# An antibody Fv at the strand surface of ThiS

An aspartate stood out on the face of the sulfur carrier protein ThiS from Rheinheimera. It lay on a strand just past a short loop, offering a negative charge beside a stretch of mostly nonpolar side chains. An antibody Fv was modelled against this face. All structures and all changes in binding described here came from computation, and none was measured.

Target sequence: MSEKIDIYLNGDRLQVAVGIDLQQLQQQFAADQQVAIALNTEIMPRRCWPERVLQARDQVLIFNLVAGG

Starting Fv: VH: QVQLVQSGGGVVQPRRSLRLSCAASGFTFNLMRMHWVRQAPGKGLEWVAVISGVRGDTYYADSVKGRFTVSRDNSKNTLYLQMNSLRAEDTSVYYCARVEPLNIGPGELVQVLDTWGQGTLVTVSS VL: QPVLTQPPSASGSPGQRVTISCSGSSSNFGRTDVNWYQQLPGTAPKLLIYSNNNRPSGVPDRFSGSKSGTSASLAISGLQSEDEAVYYCAADDESSDYIVVFGGGTKLTVL

In silico complex, binder last:
Amino acid sequence: MSEKIDIYLNGDRLQVAVGIDLQQLQQQFAADQQVAIALNTEIMPRRCWPERVLQARDQVLIFNLVAGG
Amino acid sequence: QVQLVQSGGGVVQPRRSLRLSCAASGFTFNLMRMHWVRQAPGKGLEWVAVISGVRGDTYYADSVKGRFTVSRDNSKNTLYLQMNSLRAEDTSVYYCARVEPLNIGPGELVQVLDTWGQGTLVTVSS
Amino acid sequence: QPVLTQPPSASGSPGQRVTISCSGSSSNFGRTDVNWYQQLPGTAPKLLIYSNNNRPSGVPDRFSGSKSGTSASLAISGLQSEDEAVYYCAADDESSDYIVVFGGGTKLTVL
Repeated sequence: MSEKIDIYLNGDRLQVAVGIDLQQLQQQFAADQQVAIALNTEIMPRRCWPERVLQARDQVLIFNLVAGG
Repeated sequence: QVQLVQSGGGVVQPRRSLRLSCAASGFTFNLMRMHWVRQAPGKGLEWVAVISGVRGDTYYADSVKGRFTVSRDNSKNTLYLQMNSLRAEDTSVYYCARVEPLNIGPGELVQVLDTWGQGTLVTVSS
Repeated sequence: QPVLTQPPSASGSPGQRVTISCSGSSSNFGRTDVNWYQQLPGTAPKLLIYSNNNRPSGVPDRFSGSKSGTSASLAISGLQSEDEAVYYCAADDESSDYIVVFGGGTKLTVL
């Protein structure tokens, strides 16, 4: 049995596997979308996503990068 | 640009049903929390319902529980409010609204209810 | 469920400063962020102030918000005739951040 932690994604509490990083989360929930990610209110650059391992109670926002307008 | 365009209102008799639509454009609809808020003529704003983007969880005001159902169709970027067993006191302008990340400092964001549709009048009259 | 209380009306003369209060009935109100909405006649509400004291892009700096203890305030300085509108405070319900509670609204008249 894999161990799980609770995080918050766009305000929804989710169970995810221990050791998941932001890139894996983005691939699971927003694959093929151009998005930005904030972790605990801080914008996380794309280059940092595979290095940031999530912890219990992390607050993640994934939201649309609006082109133009 | 971000837009919420509403449709589906009208005049209906009590105990009948209507479905309101809120078509979204200019953002990634499937991840965003969406609300319905109504305003009876001459009255203030009353929160009605919410649907989350990720889990699809729904919550309702006590005044509409069991009669109204919020749903979304992500393939059509459209939010719906199904209103059953309508009563005269449901007469209102109904607004859809979106939660969007907004800055509170350099590189810091919070989710805030920010973008509203134009409103759709529902009149329940015998 | 928390109740947000606003005065039903307010008024001021052009150029003056007006404040509109919003108080919460919940003991948790001191930790609750307050947002403010402006509703001009015949239009949808518009976000005016968020997270107590932040202005969205396009909102003039004569609008400001503050929060202290059990009360939040919207201040409008340099009052103009186009500020005549209904102003609503809003906050998340103390039981769930999915649920939004609105104040009853304050109708501002510019004399």

Residues are numbered sequentially along each chain. The prefixes H: and L: mark the antibody's heavy and light chains, and unprefixed residues belong to the target.

The aspartate, Asp12, initially formed hydrogen bonds with CDR-H2 and L:Tyr98. CDR-H1 lay along Asn10 and Ile62 to Asn64, while CDR-H3 rested on Asn10, Ile43, Leu61 and Phe63. Each design was built on and compared with the best one so far, called the reference, which was at first the starting Fv.

## CDR-H3 and the Thr41 loop

H:Gly107Leu + H:Glu108Tyr left computed binding about the same. Both CDR-H3 positions had only grazed the target loop that runs from Thr41 to Ile43. The leucine now made a main-chain hydrogen bond with the main chain of Ile43, and the tyrosine lay against Thr41 and Glu42. These added contacts brought no evident benefit, and the reference was retained.

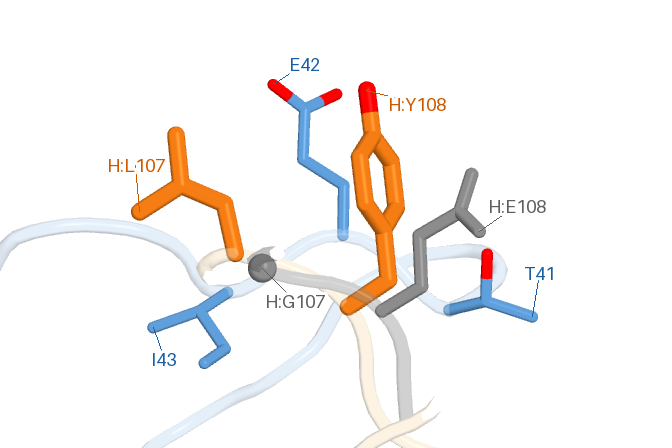
H:Gly107Leu + H:Glu108Tyr beside Thr41, Glu42 and Ile43, with old side chains in gray, new ones in orange and target residues in blue. The close-ups each come from a single predicted structure, whose polar contacts are dashed; some don't hold up in repeat predictions, and the text doesn't count them.

## CDR-H1 and the neighbouring loops

With H:Thr28Leu + H:Leu31Tyr, the modelled interaction got much weaker. In CDR-H1, H:Thr28 had rested on Asn64, while H:Leu31 lay against Ile62 and hydrogen-bonded to Asn10 through its backbone. The mutant could not be placed reliably, so its contacts were unknown. Two bulkier side chains may have crowded a closely fitted loop.

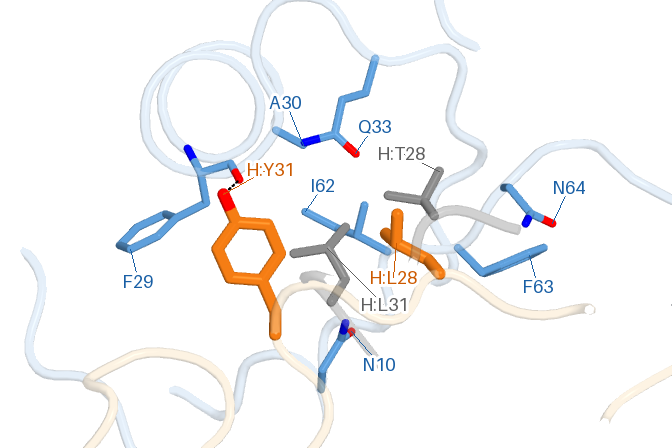
H:Thr28Leu + H:Leu31Tyr near Asn10, Ile62 and Asn64.

H:Gly26Val + H:Leu31Thr + H:Arg55Ser was expected to reduce affinity. The glycine had only brushed Asn64, but H:Arg55 in CDR-H2 had lain against Asp12, bonding to it through its backbone and reaching the Arg13 main chain with its side chain. Serine lacks that reach, and threonine offers Ile62 less nonpolar surface than leucine. With no dependable model of the complex, the loss could not be traced to any one mutation.

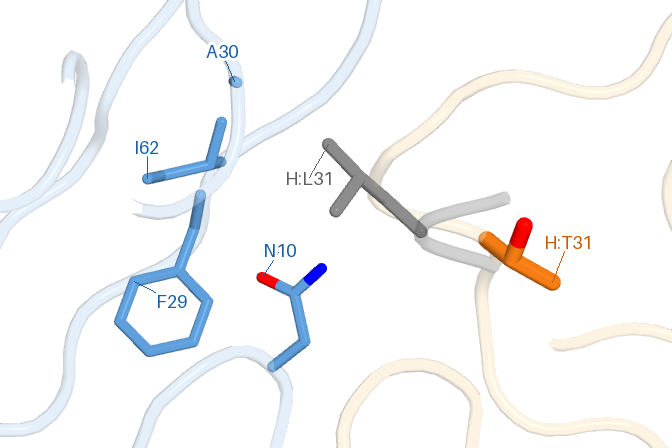
H:Leu31Thr near Asn10, Phe29, Ala30 and Ile62.

Computed binding held roughly level after H:Arg55Glu + H:Gly105Pro, and neither mutation was kept. The glutamate gave up the arginine's contacts with Asp12 and Arg13 and settled against Leu14. The proline lightly touched Thr41 and Gln59, where glycine had made no lasting contact. The antibody also shifted: H:Val54 left Asp12 and H:Thr28 left Asn64, while H:Ser52 packed against Asp12 and H:Asn103 engaged Leu61 and the Thr41 backbone. Gains and losses apparently cancelled.

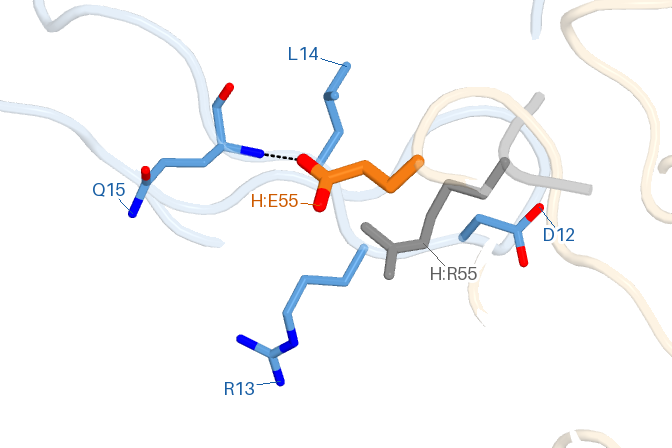
H:Arg55Glu beside Asp12, Arg13 and Leu14.

H:Leu31Pro + H:Pro101Trp lowered computed binding. The leucine had contacted Asn10 and Ile62, and H:Pro101 in CDR-H3 had sat against the ring of Phe63. No convincing arrangement emerged for the mutant. Tryptophan can pair well with a phenylalanine, but it may have been too large for a space occupied by proline.

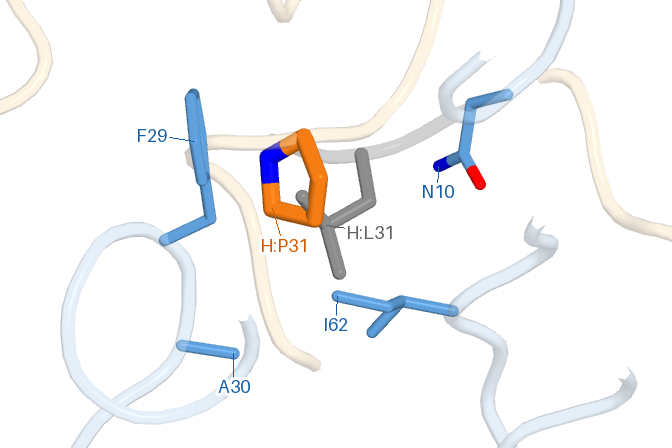
H:Leu31Pro near Asn10 and Ile62.

The modelled interaction also weakened with H:Leu31Tyr + H:Arg55Lys + L:Tyr98Arg. This design altered the contact with Ile62 together with two partners of Asp12, including the CDR-L3 tyrosine that had hydrogen-bonded to it. Lysine and arginine might seem natural matches for an aspartate, but charge helps only when it is well positioned, and the binding geometry here remained unresolved.

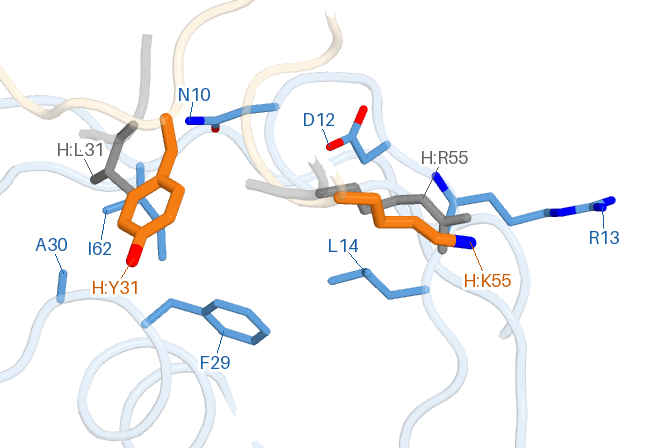
H:Leu31Tyr + H:Arg55Lys near Asn10, Asp12, Arg13 and Ile62.

For H:Leu31Ile + H:Arg33Asn, computed binding fell steeply, and the Fv found no well-defined position. Isoleucine preserved the nonpolar character next to Ile62 but moved the branch closer to the backbone. H:Arg33 had only skirted Asn10, Gly11 and Asp12, yet its positive charge may have complemented the aspartate from a distance, which asparagine could not do.

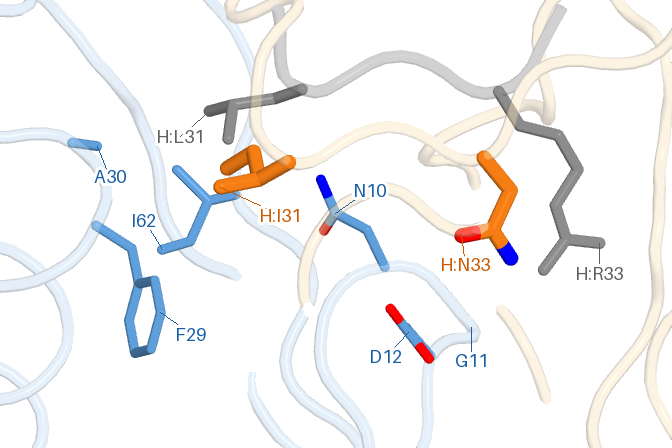
H:Leu31Ile + H:Arg33Asn near Asn10, Gly11, Asp12 and Ile62.

H:Gly26Ile + H:Leu31Pro made little difference to predicted affinity, so the reference stood. The isoleucine lost the glycine's faint touch on Asn64. The proline no longer packed against Ile62 but kept the backbone hydrogen bond to Asn10, and neighbouring H:Met32 gained contact with Leu61. Leucine at H:31 was therefore replaceable in this setting, suggesting that tryptophan at H:101 had contributed to the earlier loss with this same proline.

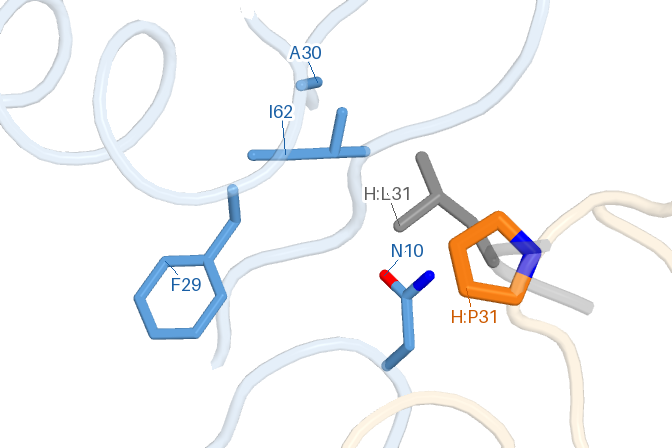
H:Leu31Pro with Asn10, Phe29, Ala30 and Ile62.

## Around Asp12 and Phe63

H:Asn30Arg + H:Leu109Thr + L:Tyr98Ser was expected to reduce affinity greatly. H:Asn30 had been at the fringe of Phe29 and Gln33, H:Leu109 had covered Ile43 and Phe63, and L:Tyr98 had bonded to Asp12. The new complex was too uncertain to inspect. A short, polar threonine plausibly covered the hydrophobic patch less well, though the other mutations may have shared responsibility.

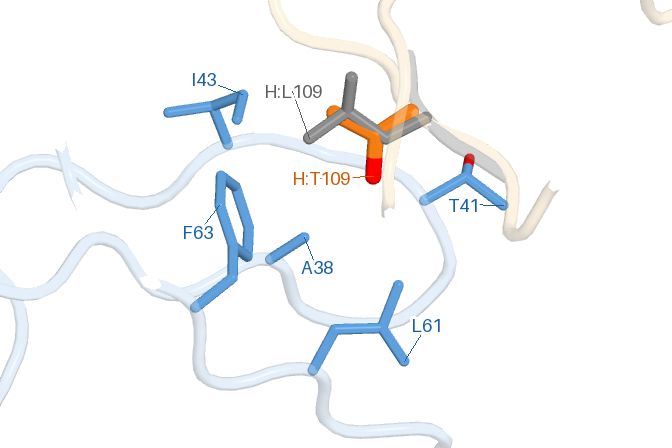
H:Leu109Thr near Ile43, Leu61 and Phe63.

Computed binding went down with H:Ser52Glu + H:Pro101Val + H:Glu108Asp, which yielded no trustworthy structure. The serine had hydrogen-bonded to Asp12, the proline had contacted Phe63, and H:Glu108 had scarcely met Thr41. Replacing the serine hydroxyl with a carboxylate next to Asp12 would invite repulsion, making this the likeliest liability, although it was not tested alone.

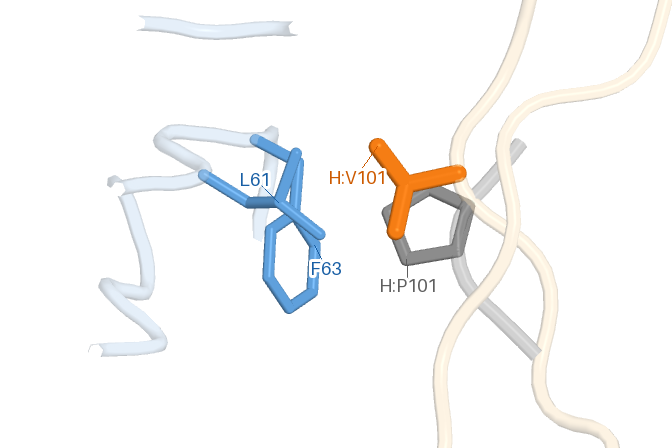
H:Pro101Val near Leu61 and Phe63.

H:Val54Ile + H:Arg55Lys weakened the modelled interaction, conservative as both substitutions were. H:Val54 had nestled among Leu9, Asp12, Leu14 and Phe29, and the backbones of both CDR-H2 residues had bonded to Asp12. The mutant's placement was unclear. An extra carbon in a snug recess could have disturbed those bonds, but the lysine's effect could not be separated out.

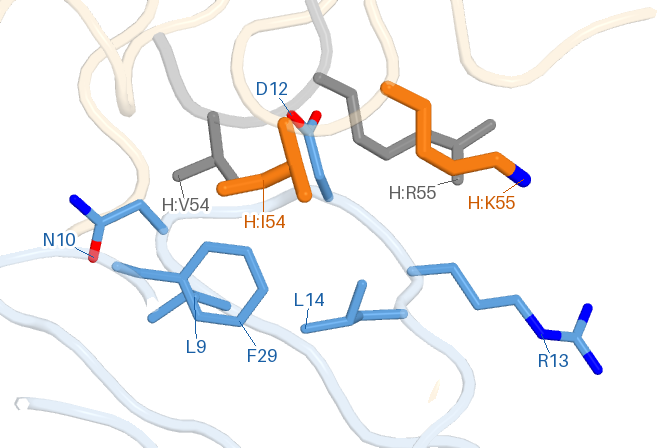
H:Val54Ile + H:Arg55Lys near Leu9, Asp12, Arg13, Leu14 and Phe29.

A large drop in computed binding followed H:Arg33Leu + H:Val54Gln + H:Leu109Pro. These mutations removed the positive charge near Asp12, put a longer, polar side chain at the recess lined by Leu9, Leu14 and Phe29, and replaced the leucine over Ile43 and Phe63 with a rigid ring. Any of them could have hurt, and no credible binding mode remained to distinguish them.

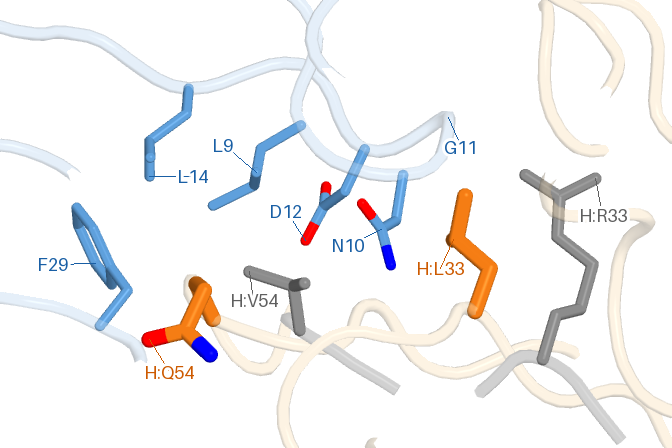
H:Arg33Leu + H:Val54Gln near Leu9, Asn10, Asp12, Leu14 and Phe29.

H:Ser52Asn + H:Leu109Tyr was expected to reduce affinity, and its contacts could not be established. In principle, asparagine could still donate a hydrogen bond to Asp12, and tyrosine could still cover Ile43 and Phe63. Both were larger than the residues they replaced, however, so shape may have mattered as much as chemical class.

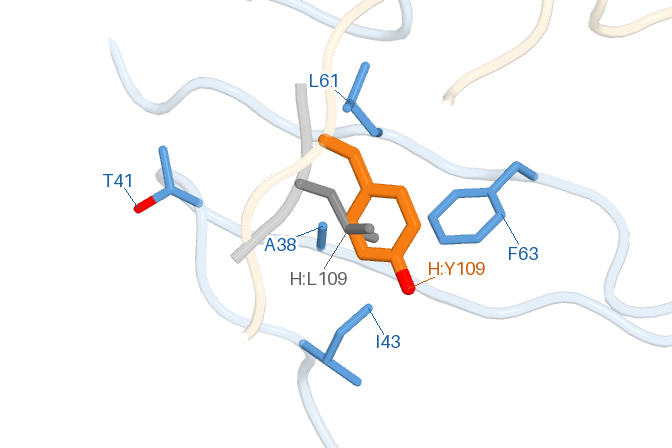
H:Leu109Tyr near Ile43, Leu61 and Phe63.

## The Asn64 edge and the Asp12 strand

With H:Met32Tyr + L:Tyr98Lys, computed binding went up, and this design became the reference. H:Met32 in CDR-H1 had simply rested on Phe63. The tyrosine kept that contact, extended it to Asn64, and hydrogen-bonded to both the backbone and side chain of Asn64. Nearby, H:Thr28 exchanged its packing on Asn64 for a hydrogen bond to Gln33. The lysine lost the old light-chain bond to Asp12 and made no persistent contact in this model. An aromatic ring with a polar tip seemed well suited to the Phe63 and Asn64 pair, though the two mutations were not tested separately.

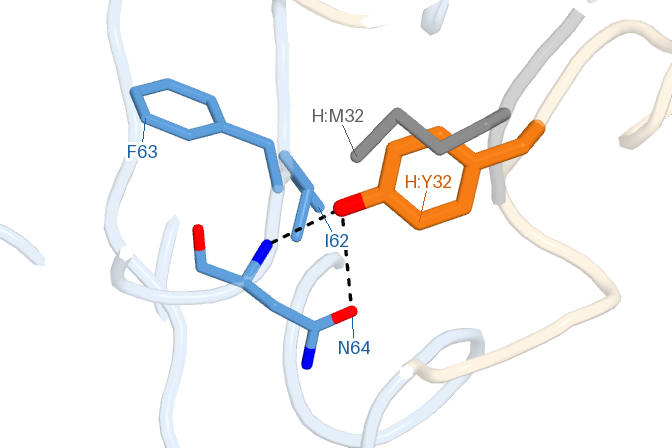
H:Met32Tyr beside Ile62, Phe63 and Asn64.

H:Phe27Gln + H:Gly107Asn made the modelled interaction weaker than in the new reference. Both positions went from glancing contact to backbone hydrogen bonding, H:Gln27 with Asn64 and H:Asn107 with Ile43. H:Leu109 also gained a main-chain bond with Thr41 and packing on Ile43. However, H:Thr28 lost its bonds to Gln33 and Asn64 and merely rested on the latter, while H:Asn30 lost its bond to the Phe29 backbone. The phenylalanine may have been supporting the shape of CDR-H1.

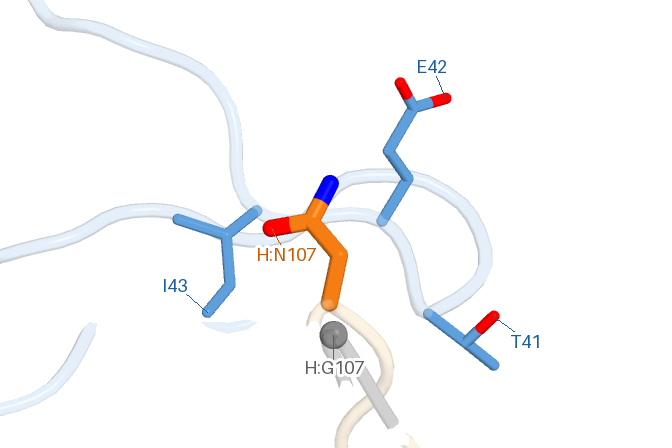
H:Gly107Asn beside Thr41, Glu42 and Ile43.

Computed binding went far down with H:Phe27Val + H:Arg55Gly, and the complex lost its defined orientation. H:Phe27 had hardly touched Asn64, so any cost there probably arose within the antibody. Glycine at H:55 removed the side chain that had lain along Asp12 and Arg13, and may also have loosened CDR-H2.

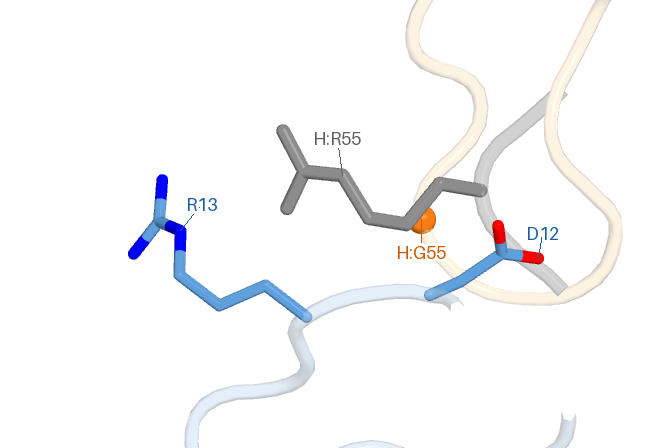
H:Arg55Gly near Asp12 and Arg13.

H:Arg55Thr + H:Leu113Ile + L:Asp97Ser was expected to enhance affinity, and all three mutations were carried forward. Threonine still packed against Asp12, although the arginine's hydrogen bonds were absent from this model. H:Gln111 gained a bond to the Asn10 backbone. Neither H:113 in CDR-H3 nor L:97 in CDR-L3 held contact with the target before or after. The compact threonine may have steadied its loop, or removing L:Asp97 may have eased repulsion from the acidic target, but the contacts did not settle the cause.

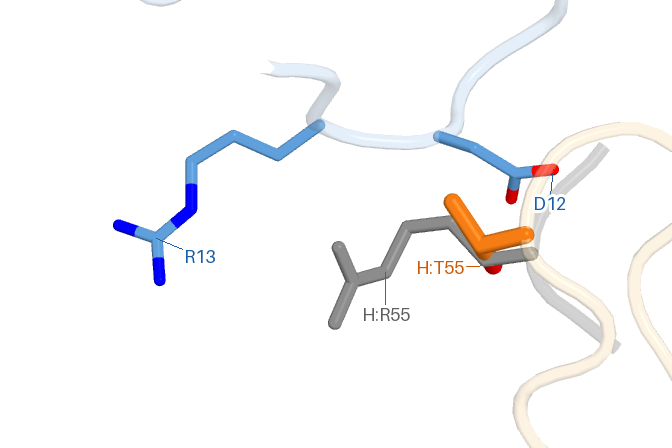
H:Arg55Thr beside Asp12 and Arg13.

## The third loops and Phe63

The modelled interaction got stronger with H:Pro101Val + L:Asp92Pro, and this design replaced the reference. Valine packed against Phe63 as proline had, L:92 in CDR-L3 stayed clear of the target, and H:Gln111 lost its bond to the Asn10 backbone. These contacts did not explain the gain. The same valine had appeared in an earlier design with lower computed binding, so its companions or the changed background evidently mattered.

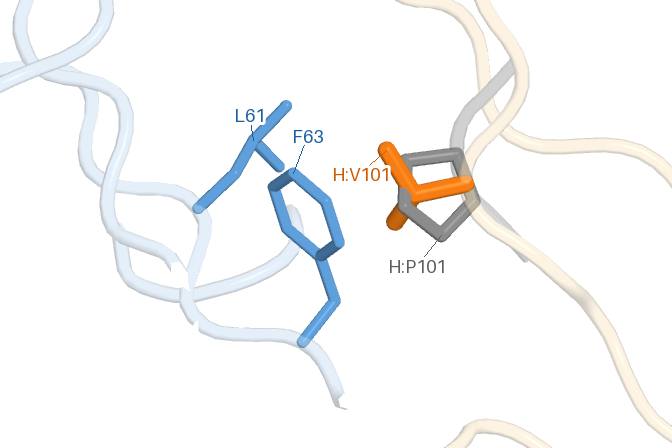
H:Pro101Val beside Leu61 and Phe63.

## The assembled interface

The best design overall combined H:Met32Tyr + H:Arg55Thr + H:Pro101Val + H:Leu113Ile + L:Asp92Pro + L:Asp97Ser + L:Tyr98Lys. Its computed binding was far stronger than that of the starting Fv, and its interface was modelled with confidence.

Final Fv: VH: QVQLVQSGGGVVQPRRSLRLSCAASGFTFNLYRMHWVRQAPGKGLEWVAVISGVTGDTYYADSVKGRFTVSRDNSKNTLYLQMNSLRAEDTSVYYCARVEVLNIGPGELVQVIDTWGQGTLVTVSS VL: QPVLTQPPSASGSPGQRVTISCSGSSSNFGRTDVNWYQQLPGTAPKLLIYSNNNRPSGVPDRFSGSKSGTSASLAISGLQSEDEAVYYCAAPDESSSKIVVFGGGTKLTVL

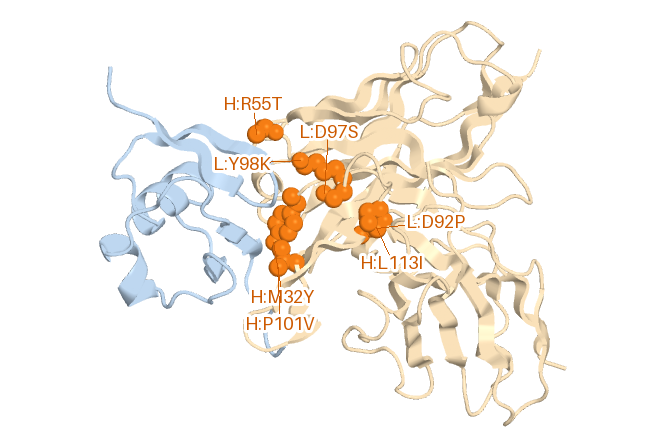
The whole final complex, with the target in pale blue, the Fv in pale orange and side chains that differ from the start as orange spheres.

In this complex, L:Lys98 formed a salt bridge with Asp12 and a hydrogen bond to the Gly11 backbone, neither of which had been evident when it was introduced. H:Thr55 also bonded to Asp12 through its backbone, and H:Arg33 bonded to the Asn10 main chain.

## What the ThiS surface favored

The predictions favored surrounding Asp12 with hydrogen-bond donors and positive charge: a small hydroxyl at H:52, the backbones of H:54 and H:55, lysine at L:98 and arginine nearby at H:33. Threonine served at H:55, so that position needed no charge.

On the nonpolar surfaces, they favored modest aliphatic side chains. Valine at H:54 sat among Leu9, Leu14 and Phe29, leucine at H:31 met Phe29, Ala30 and Ile62, and H:Val101 and H:Leu109 covered Phe63. At the polar border, they favored tyrosine at H:32 to span Phe63 and Asn64, threonine at H:28 to bond with Gln33 and Asn64, and glutamine at H:111 against Asn10 and Leu61.

The predictions argued against enlarging H:52 or H:54, making H:52 acidic, placing bulky aromatics at H:31 or H:101, and replacing H:Phe27, H:Arg33 or H:Leu109. Extra contacts along the Thr41 loop brought no computed gain. Because every design combined mutations, these preferences remained inferences about the individual positions.